Scientist: The target is the HTH LytTR-type domain-containing protein from Intestinibaculum porci: MMKIIDMNQMKEIKLEKHEIIYTESYLNTLHIYTAKAHYTIKGHLPAFCEQASLVRVHESYAINLRYLYDFDNHDVFLLNYDVRLPIGITYRTTFQDAYKHYFEE

The starting nanobody, numbered sequentially along its chain, is: QVQLQESGGGLVQAGGSLRLSCKASGITLSRYVTTWYRQAPGKERELVALITPGGPTDTVDSVKGRFTISRDNVQNTVYLEMNNLKPEDTAVYYCNAQKIGSGLQYWGQGTQVTVSS

Here is the predicted structure of the unmutated complex.
């Protein structure tokens, strides 16, 4: 259970980690996408990833491996929203290690 | 030797229920995306439902609310629970397992579902 302050509703929202599909960073703002809703908070992606158990795949994106259904050399593909997100070159090893730990080990 | 074996098909009246099973040997389904497809005579094969290794699922709109996909990791089996069946659900149902990040996939032989009016 996480508590966030959604900038759009200006109130505290209770959010389960497993509900988060992916997060996009833009300036000092994080866009949190779940199956139910889109939330916007102030924050920085690295700290939020640790808190929410997300995996960085790009300078601007972190994903929940729970929703991963495929990837190739360039993109990850997530359930819900039909989302394709780029894998940043500097994040390739981080993603591959997290993927192996989550699915193969 | 990898095998996917579907079972649970049959003849059922409209409004009835069936549970299909896809039992795997030679691979561990919790490490694959498992998908149910169906193919009616004269039509192209279509996706019905899938389940990821992580657990989340998706279903096609035409069966949403009526069909549920699930996985039993101990039995290494994926299920398709079909409720409120309609004649248009009549098809051969196939189980597919695909490894994420690879073109590697396996198919079952299919199980017939026939829904009568």
């Amino acid at each position: 259970m996480m508590k966030i302050i959604d900038m759009n509703q200006m109130k505290e929202i209770k959010l389960e980690k497993h509900e988060i599909i992916y997060t996009e960073s833009y300036l000092n703002t994080l866009h949190i996408y779940t199956a139910k809703a889109h939330y916007t908070i102030k924050g920085h992606l690295p700290a939020f990833c640790e808190q929410a158990s997300l995996v960085r795949v790009h300078e601007s994106y972190a994903i929940n491996l729970r929703y991963l259904y495929d990837f190739d050399n360039h993109d990850v593909f997530l359930l819900n929203y039909d989302v394709r997100l780029p894998i940043g070159i500097t994040y390739r090893t981080t993603f591959q290690d997290a993927y192996k730990h989550y699915f193969e080990e | 030797q990898v095998q996917l074996q579907e079972s649970g098909g049959g003849l059922v009246q409209a409004g009835g229920s069936l549970r299909l099973s896809c039992k795997a040997s030679g691979i561990t389904l919790s490490r694959y995306v498992t998908t149910w497809y169906r193919q009616a005579p004269g039509k192209e094969r279509e996706l019905v439902a899938l389940i990821t290794p992580g657990g989340p699922t998706d279903t096609v709109d035409s069966v949403k609310g009526r069909f549920t996909i699930s996985r039993d990791n101990v039995q290494n089996t994926v299920y398709l629970e079909m409720n409120n069946l309609k004649p248009e659900d009549t098809a051969v149902y196939y189980c597919n397992a695909q490894k994420i990040g690879s073109g590697l996939q396996y198919w079952g032989q299919g199980t017939q579902v026939t829904v009568s009016s």

Colleague: The structures and every gain or loss in binding are computed predictions, with no measurement to confirm them.

Scientist: The first step puts leucine in place of Gly54 in the nanobody's CDR2, whose backbone hydrogen-bonds to the target's Arg66. What happens?

Colleague: It is predicted to bind about as tightly, so the starting design remains the parent. Leucine touches the target's Leu65, Arg66 and Phe103, and the binder's Gln98 gains a hydrogen bond to the target's Asp70. Losing the backbone bond may offset those gains.

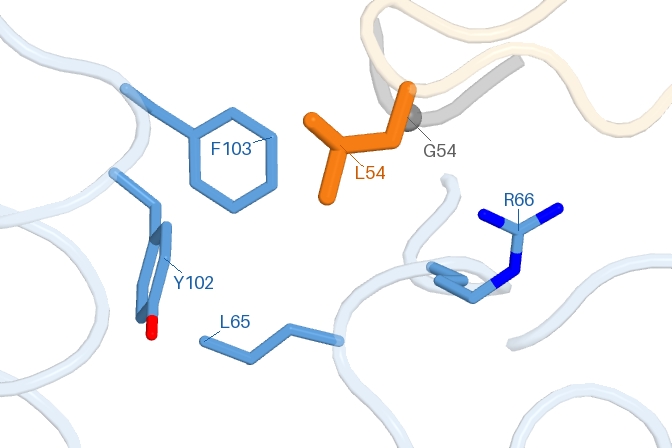
Leucine in place of Gly54, with the old residue gray, the new one orange, and the target's Leu65, Arg66, Tyr102 and Phe103 blue. Each close-up shows one of several predicted models, with close polar atoms joined by dashes; only those that persist from model to model count as bonds in the text.

Scientist: What about asparagine in place of Arg31 in CDR1, with alanine in place of Pro56 in CDR2? Arg31 touches the target's Glu104 and hydrogen-bonds to its backbone; Pro56 rests against the target's Arg66 and Tyr67.

Colleague: The pair is predicted to bind much more weakly. No reliable pose emerges, and neither substitution can be singled out.

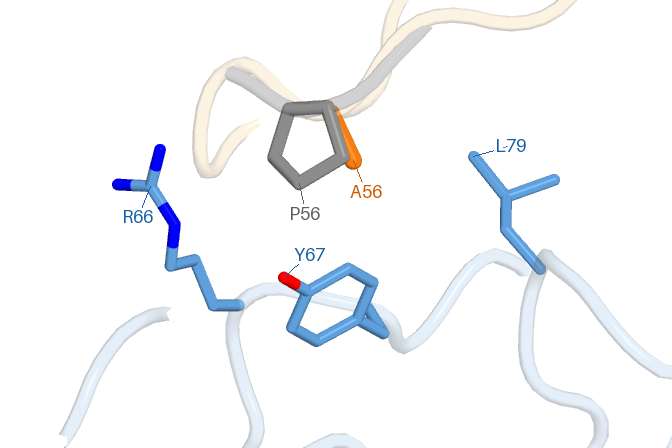
Alanine in place of Pro56, overlaid on the parent's pose near the target's Arg66, Tyr67 and Leu79.

Scientist: In CDR3, Gly101 hydrogen-bonds through its backbone to the target's Asp70. How does leucine in place of Gly101 fare?

Colleague: It is predicted to bind far more weakly, with no trustworthy pose. A branched, nonpolar side chain may fit poorly beside that acid.

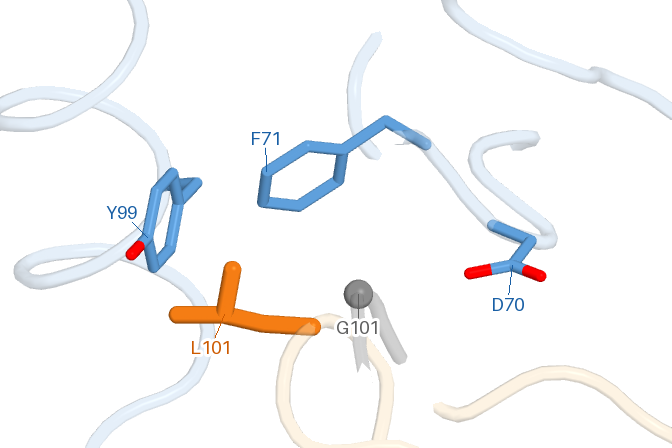
Leucine in place of Gly101, near the target's Asp70, Phe71 and Tyr99.

Scientist: And valine in place of Pro56, against the target's Arg66 and Tyr67?

Colleague: That variant is predicted to bind much more weakly, and its placement is uncertain. Proline restricts the backbone, which this parent's loop may depend on.

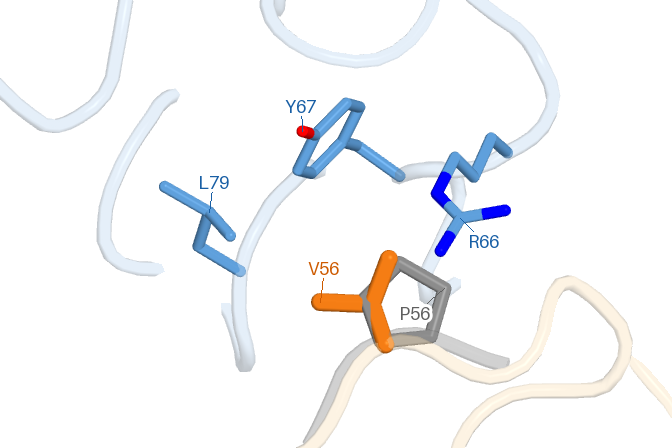
Valine in place of Pro56, near the target's Arg66, Tyr67 and Leu79.

Scientist: Next is leucine in place of Thr52 in CDR2. The threonine hydrogen-bonds to the backbone of the target's Arg66 and touches its Tyr69 and Leu79.

Colleague: This is predicted to bind more tightly and becomes the parent. Leucine gives up the hydrogen bond, keeps the other contacts and reaches the target's Tyr67. Its longer nonpolar side chain probably fills this aromatic patch better.

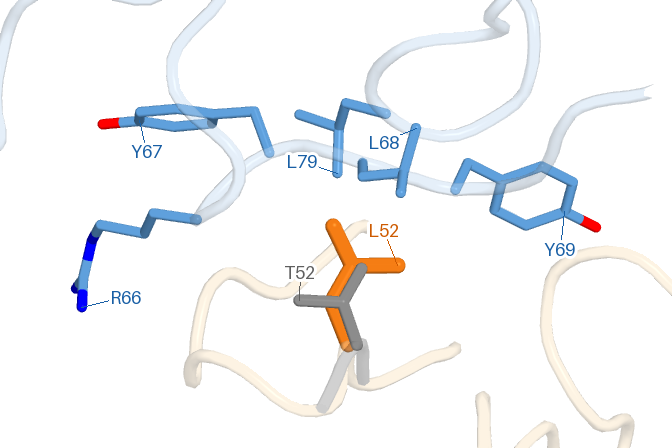
Leucine in place of Thr52, among the target's Arg66, Tyr67, Tyr69 and Leu79.

Scientist: What of leucine in place of Arg31 with tyrosine in place of Gly54? Arg31 now hydrogen-bonds to the backbone of the target's Phe103, and Gly54 still bonds to its Arg66.

Colleague: Together they are predicted to bind far more weakly. With no dependable pose, the cause stays unclear.

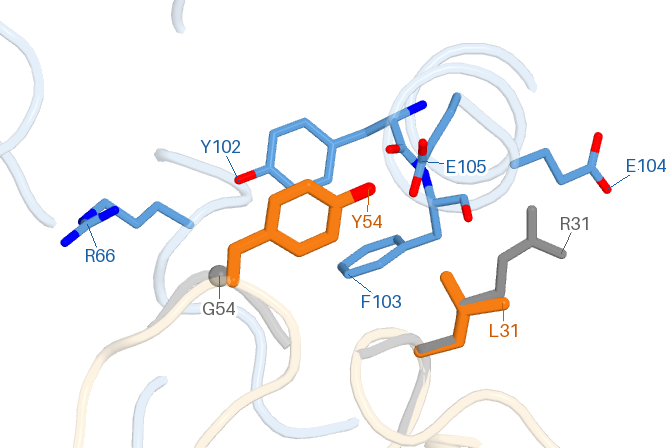
Tyrosine in place of Gly54 and leucine in place of Arg31, overlaid on the parent's pose near the target's Arg66, Phe103 and Glu104.

Scientist: Take glutamine in place of Leu52 and leucine in place of Pro56. Leu52 meets the target's Tyr67, Tyr69 and Leu79, and Pro56 its Arg66 and Tyr67.

Colleague: The variant is predicted to bind much more weakly and finds no convincing pose. A polar amide may suit that nonpolar patch badly, but losing proline could also matter.

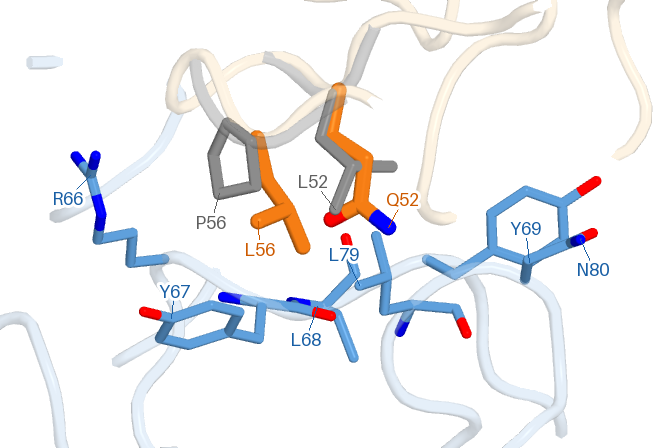
Glutamine in place of Leu52 and leucine in place of Pro56, overlaid on the parent's pose near the target's Tyr67, Tyr69 and Leu79.

Scientist: How about glutamine in place of Gly54 and asparagine in place of Gly101? Those glycines make backbone hydrogen bonds to the target's Arg66 and Asp70, respectively.

Colleague: The pair is predicted to bind about as tightly, so the parent stays. Both bonds survive. Gln54 leans on the target's Arg66 and Tyr102, while Asn101 touches its Phe71 and hydrogen-bonds to that residue's backbone. The added contacts bring no evident benefit.

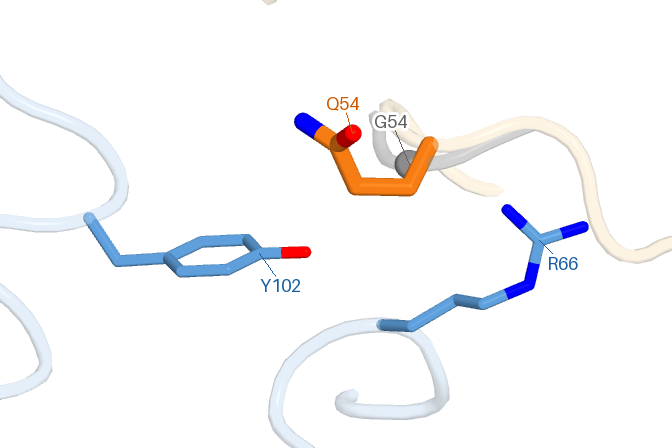
Glutamine in place of Gly54, beside the target's Arg66 and Tyr102.

Scientist: And aspartate in place of Gly101, at that backbone bond to the target's Asp70?

Colleague: It is predicted to bind far more weakly, without a reliable pose. Repulsion from Asp70 is plausible, since the similarly sized but neutral asparagine is tolerated, at least alongside Gln54.

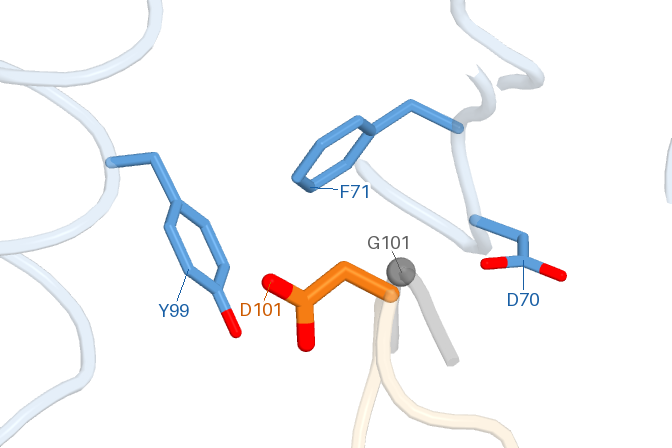
Aspartate in place of Gly101, near the target's Asp70, Phe71 and Tyr99.

Scientist: Valine in place of Pro56 comes up again, now with Leu52 present. The proline still touches the target's Arg66 and Tyr67.

Colleague: Here it is predicted to bind about as tightly as the parent, which is retained. Valine keeps those contacts and adds the target's Leu79. Leu52 may anchor the loop enough to make proline dispensable, so a substitution's effect can depend on its neighbors.

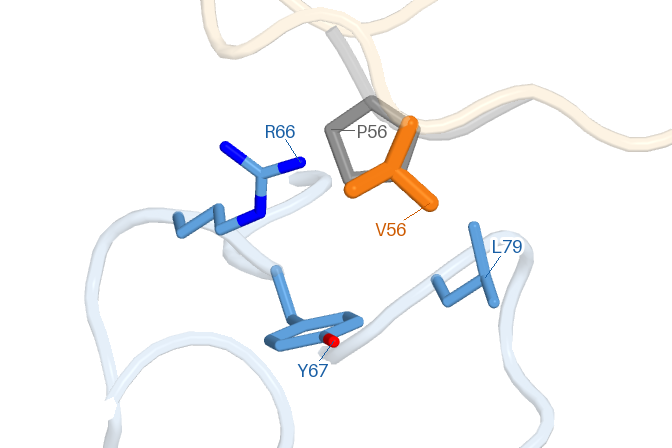
Valine in place of Pro56, with the target's Arg66, Tyr67 and Leu79.

Scientist: What about isoleucine in place of Leu52 with tyrosine in place of Asp58? Leu52 contacts the target's Tyr67, Tyr69 and Leu79; Asp58, also in CDR2, lies near the like charge of the target's Asp82.

Colleague: The combination is predicted to bind much more weakly, and its pose is unresolved. Isoleucine branches closer to the backbone and may fit worse, though tyrosine could be responsible.

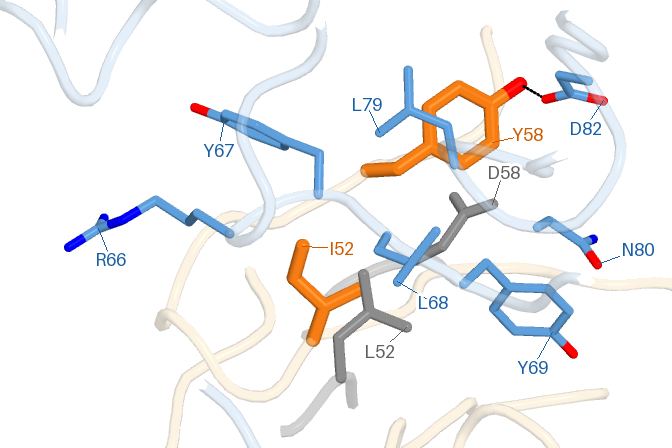
Isoleucine in place of Leu52 and tyrosine in place of Asp58, near the target's Tyr67, Tyr69, Leu79 and Asp82.

Scientist: Then tyrosine in place of Arg31, which hydrogen-bonds to the backbone of the target's Phe103?

Colleague: Predicted binding is essentially unchanged, and arginine stays. Tyrosine lies against the target's Phe103 and Glu105, apparently an even trade for the bond.

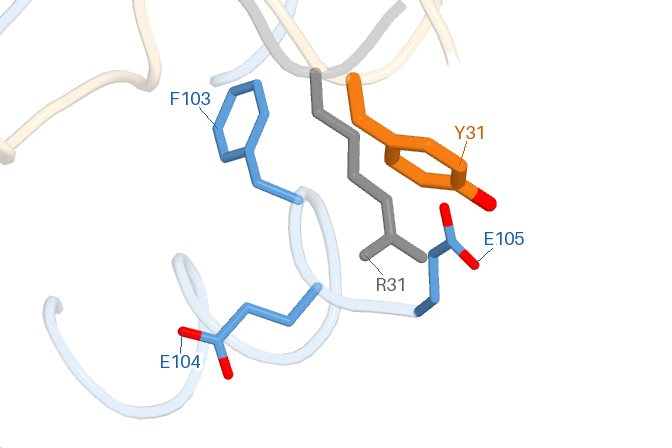
Tyrosine in place of Arg31, near the target's Phe103, Glu104 and Glu105.

Scientist: Consider isoleucine in place of Pro53 and phenylalanine in place of Asp58, both in CDR2. Pro53 touches the target's Phe103, and Asp58 sits near its Asp82.

Colleague: This pair is predicted to bind more tightly, and both are carried forward. Ile53 still meets Phe103, Phe58 makes no consistent contact, and the binder's Ile100 loses its backbone hydrogen bond to the target's Tyr99. Relief of charge repulsion may help, but neither substitution is tested alone.

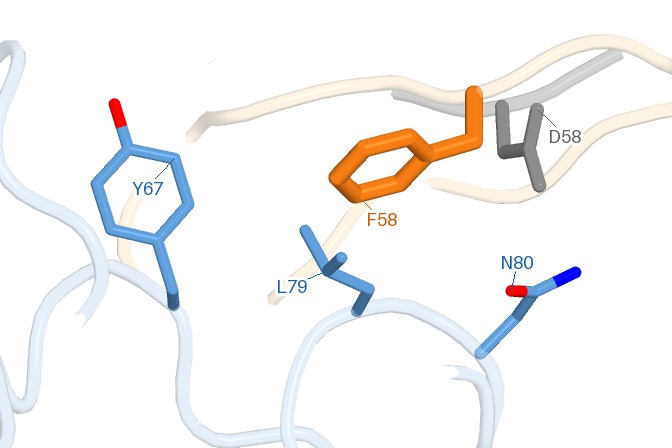
Phenylalanine in place of Asp58, near the target's Tyr67, Leu79 and Asn80.

Scientist: What does lysine in place of Gly54 do, where the backbone bonds to the target's Arg66?

Colleague: It is predicted to bind more tightly, giving a new parent. The bond goes, and the binder's Ile100 leaves the target's Phe71, but lysine lies along the target's Arg66, Tyr102 and Phe103. Its long, flexible chain may suit those rings. Leucine and glutamine also add contacts here without a gain, in earlier parents, so contacts alone don't explain it.

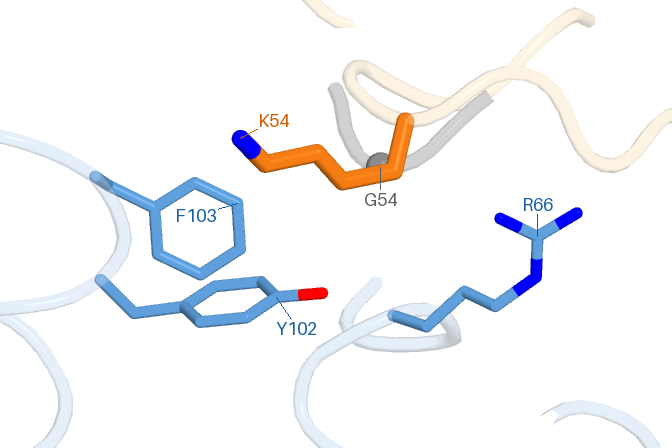
Lysine in place of Gly54, beside the target's Arg66, Tyr102 and Phe103.

Scientist: And valine in place of Leu52, which now touches the target's Tyr67 and Tyr69?

Colleague: That is predicted to bind far more weakly. Valine keeps only Tyr69. Like the original threonine, it seems too short to reach Tyr67.

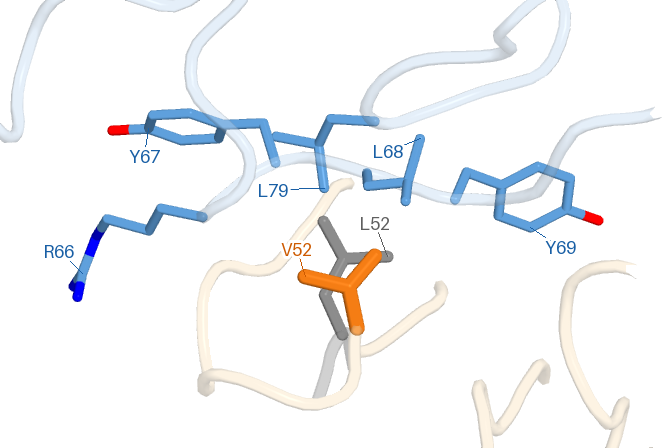
Valine in place of Leu52, near the target's Tyr67, Tyr69 and Leu79.

Scientist: In CDR3, Ile100 nestles among the target's Leu68, Tyr69, Asp70, Tyr99 and Phe103. How does tyrosine in place of Ile100 fare?

Colleague: The variant is predicted to bind much more weakly. Tyrosine keeps those contacts, adds the target's Phe71 and hydrogen-bonds to its Leu68 backbone, but the pose shifts. The ring probably cannot fit without disturbing the rest of the interface.

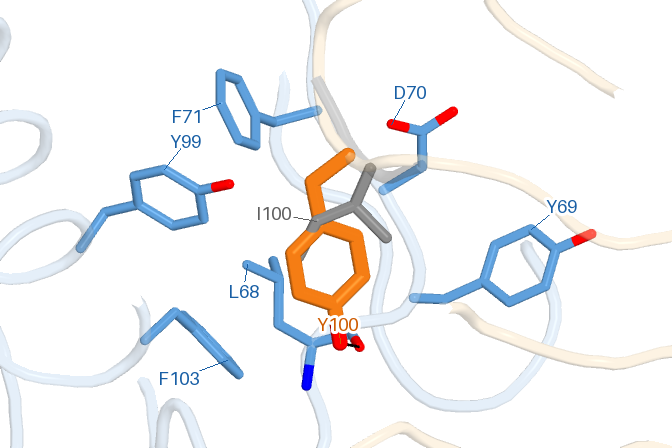
Tyrosine in place of Ile100, among the target's Leu68, Tyr69, Phe71, Tyr99 and Phe103.

Scientist: What about lysine in place of Arg31, which in this parent has no lasting contact with the target?

Colleague: It is predicted to bind about as tightly and is not kept. Lysine makes no stable contact either, and the charge is preserved, so little change makes sense.

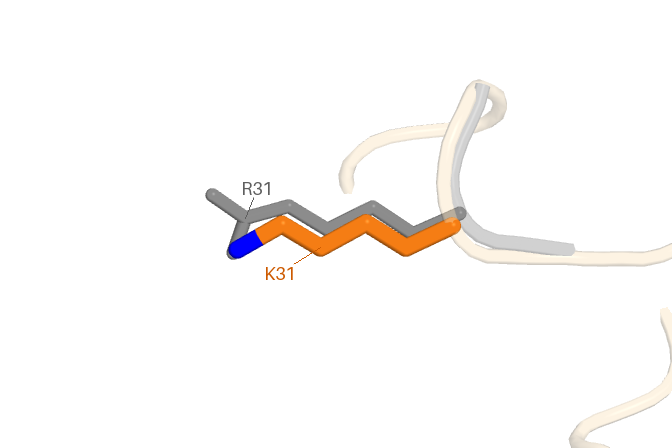
Lysine in place of Arg31, with no target residue close enough to draw.

Scientist: And lysine in place of Gln98 in CDR3, which hydrogen-bonds to the target's Asp70?

Colleague: This one is predicted to bind more tightly and becomes the parent. Lysine forms a salt bridge with Asp70, rests against it and the target's Tyr69, and hydrogen-bonds to the Tyr69 backbone. The charge pairing likely outweighs the contact that the binder's Ile100 loses with Tyr69.

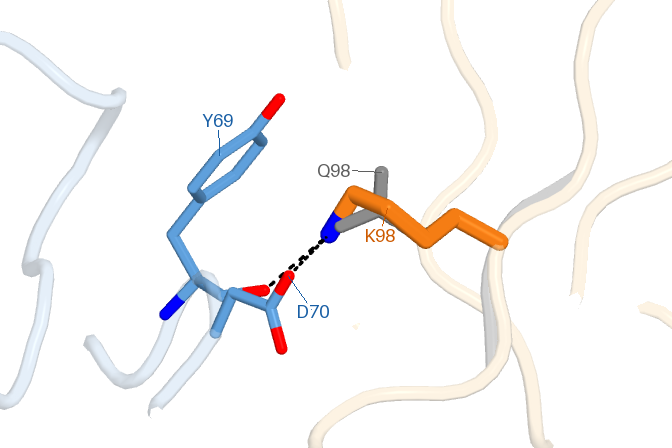
Lysine in place of Gln98, beside the target's Tyr69 and Asp70.

Scientist: How about tyrosine in place of Leu50 in CDR2, with threonine in place of Ile100? Leu50 touches the target's Tyr69, and Ile100 its Leu68, Asp70, Tyr99 and Phe103.

Colleague: They are predicted to bind far more weakly, so neither is kept. Tyr50 adds contacts and hydrogen bonds to the backbone of the target's Leu79 and Asn80. Thr100 touches the target's Asp70 and Phe71 and hydrogen-bonds to its Tyr99, but loses Leu68 and Phe103. The binder's Lys54 gains a bond to the target's Tyr102 backbone, while Phe58 loses a contact it has acquired with the target's Asn80. Lost nonpolar burial at position 100 may outweigh the new bonds, though the substitutions cannot be separated.

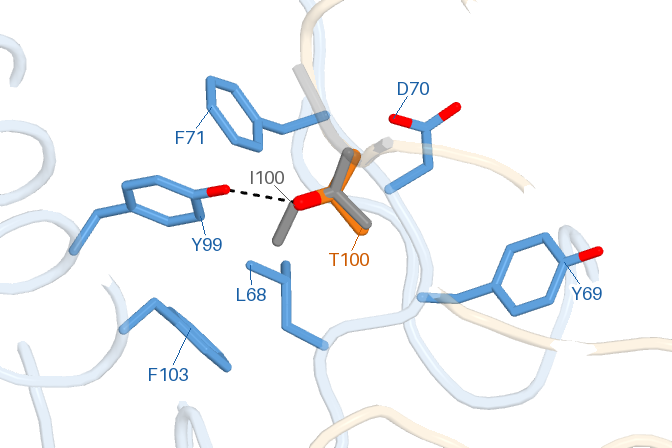
Threonine in place of Ile100, near the target's Leu68, Asp70, Phe71, Tyr99 and Phe103.

Scientist: Which design comes out best overall?

Colleague: The one carrying Leu52, Ile53, Lys54, Phe58 and Lys98. It is predicted to bind much more tightly than the start, with a confidently modelled interface: QVQLQESGGGLVQAGGSLRLSCKASGITLSRYVTTWYRQAPGKERELVALILIKGPTFTVDSVKGRFTISRDNVQNTVYLEMNNLKPEDTAVYYCNAKKIGSGLQYWGQGTQVTVSS

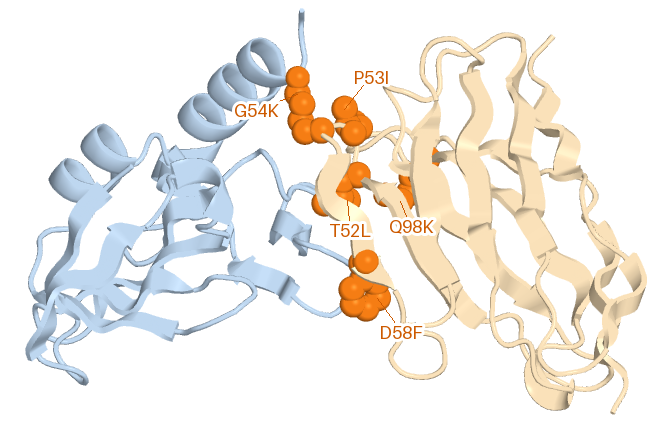
The whole final complex, with the target pale blue, the binder pale orange and side chains that differ from the start as orange spheres.

Scientist: So what does this target want from a binder?

Colleague: The predictions favor well-fitted nonpolar side chains over its aromatic surface. The binder's Val33, Leu50 and Leu52 cover the target's Tyr69, with Leu52 also reaching Tyr67. The binder's Ile100 sits between the target's Leu68, Tyr99 and Phe103. Ile53 and Phe58 are favored as a pair, touching the target's Phe103 and Asn80, respectively.

They also favor lysine at binder position 54, along the target's Arg66, Tyr102 and Phe103, and at 98, paired with its Asp70. Glycine at 101 keeps a backbone bond to that same acid. Proline at 56 works with either threonine or leucine at 52, and position 31 tolerates tyrosine or lysine.

They argue against shortening Leu52, putting tyrosine at 100, or placing leucine or aspartate at 101. Extra hydrogen bonds do not reliably improve predicted binding here; shape and complementary charge appear to matter more.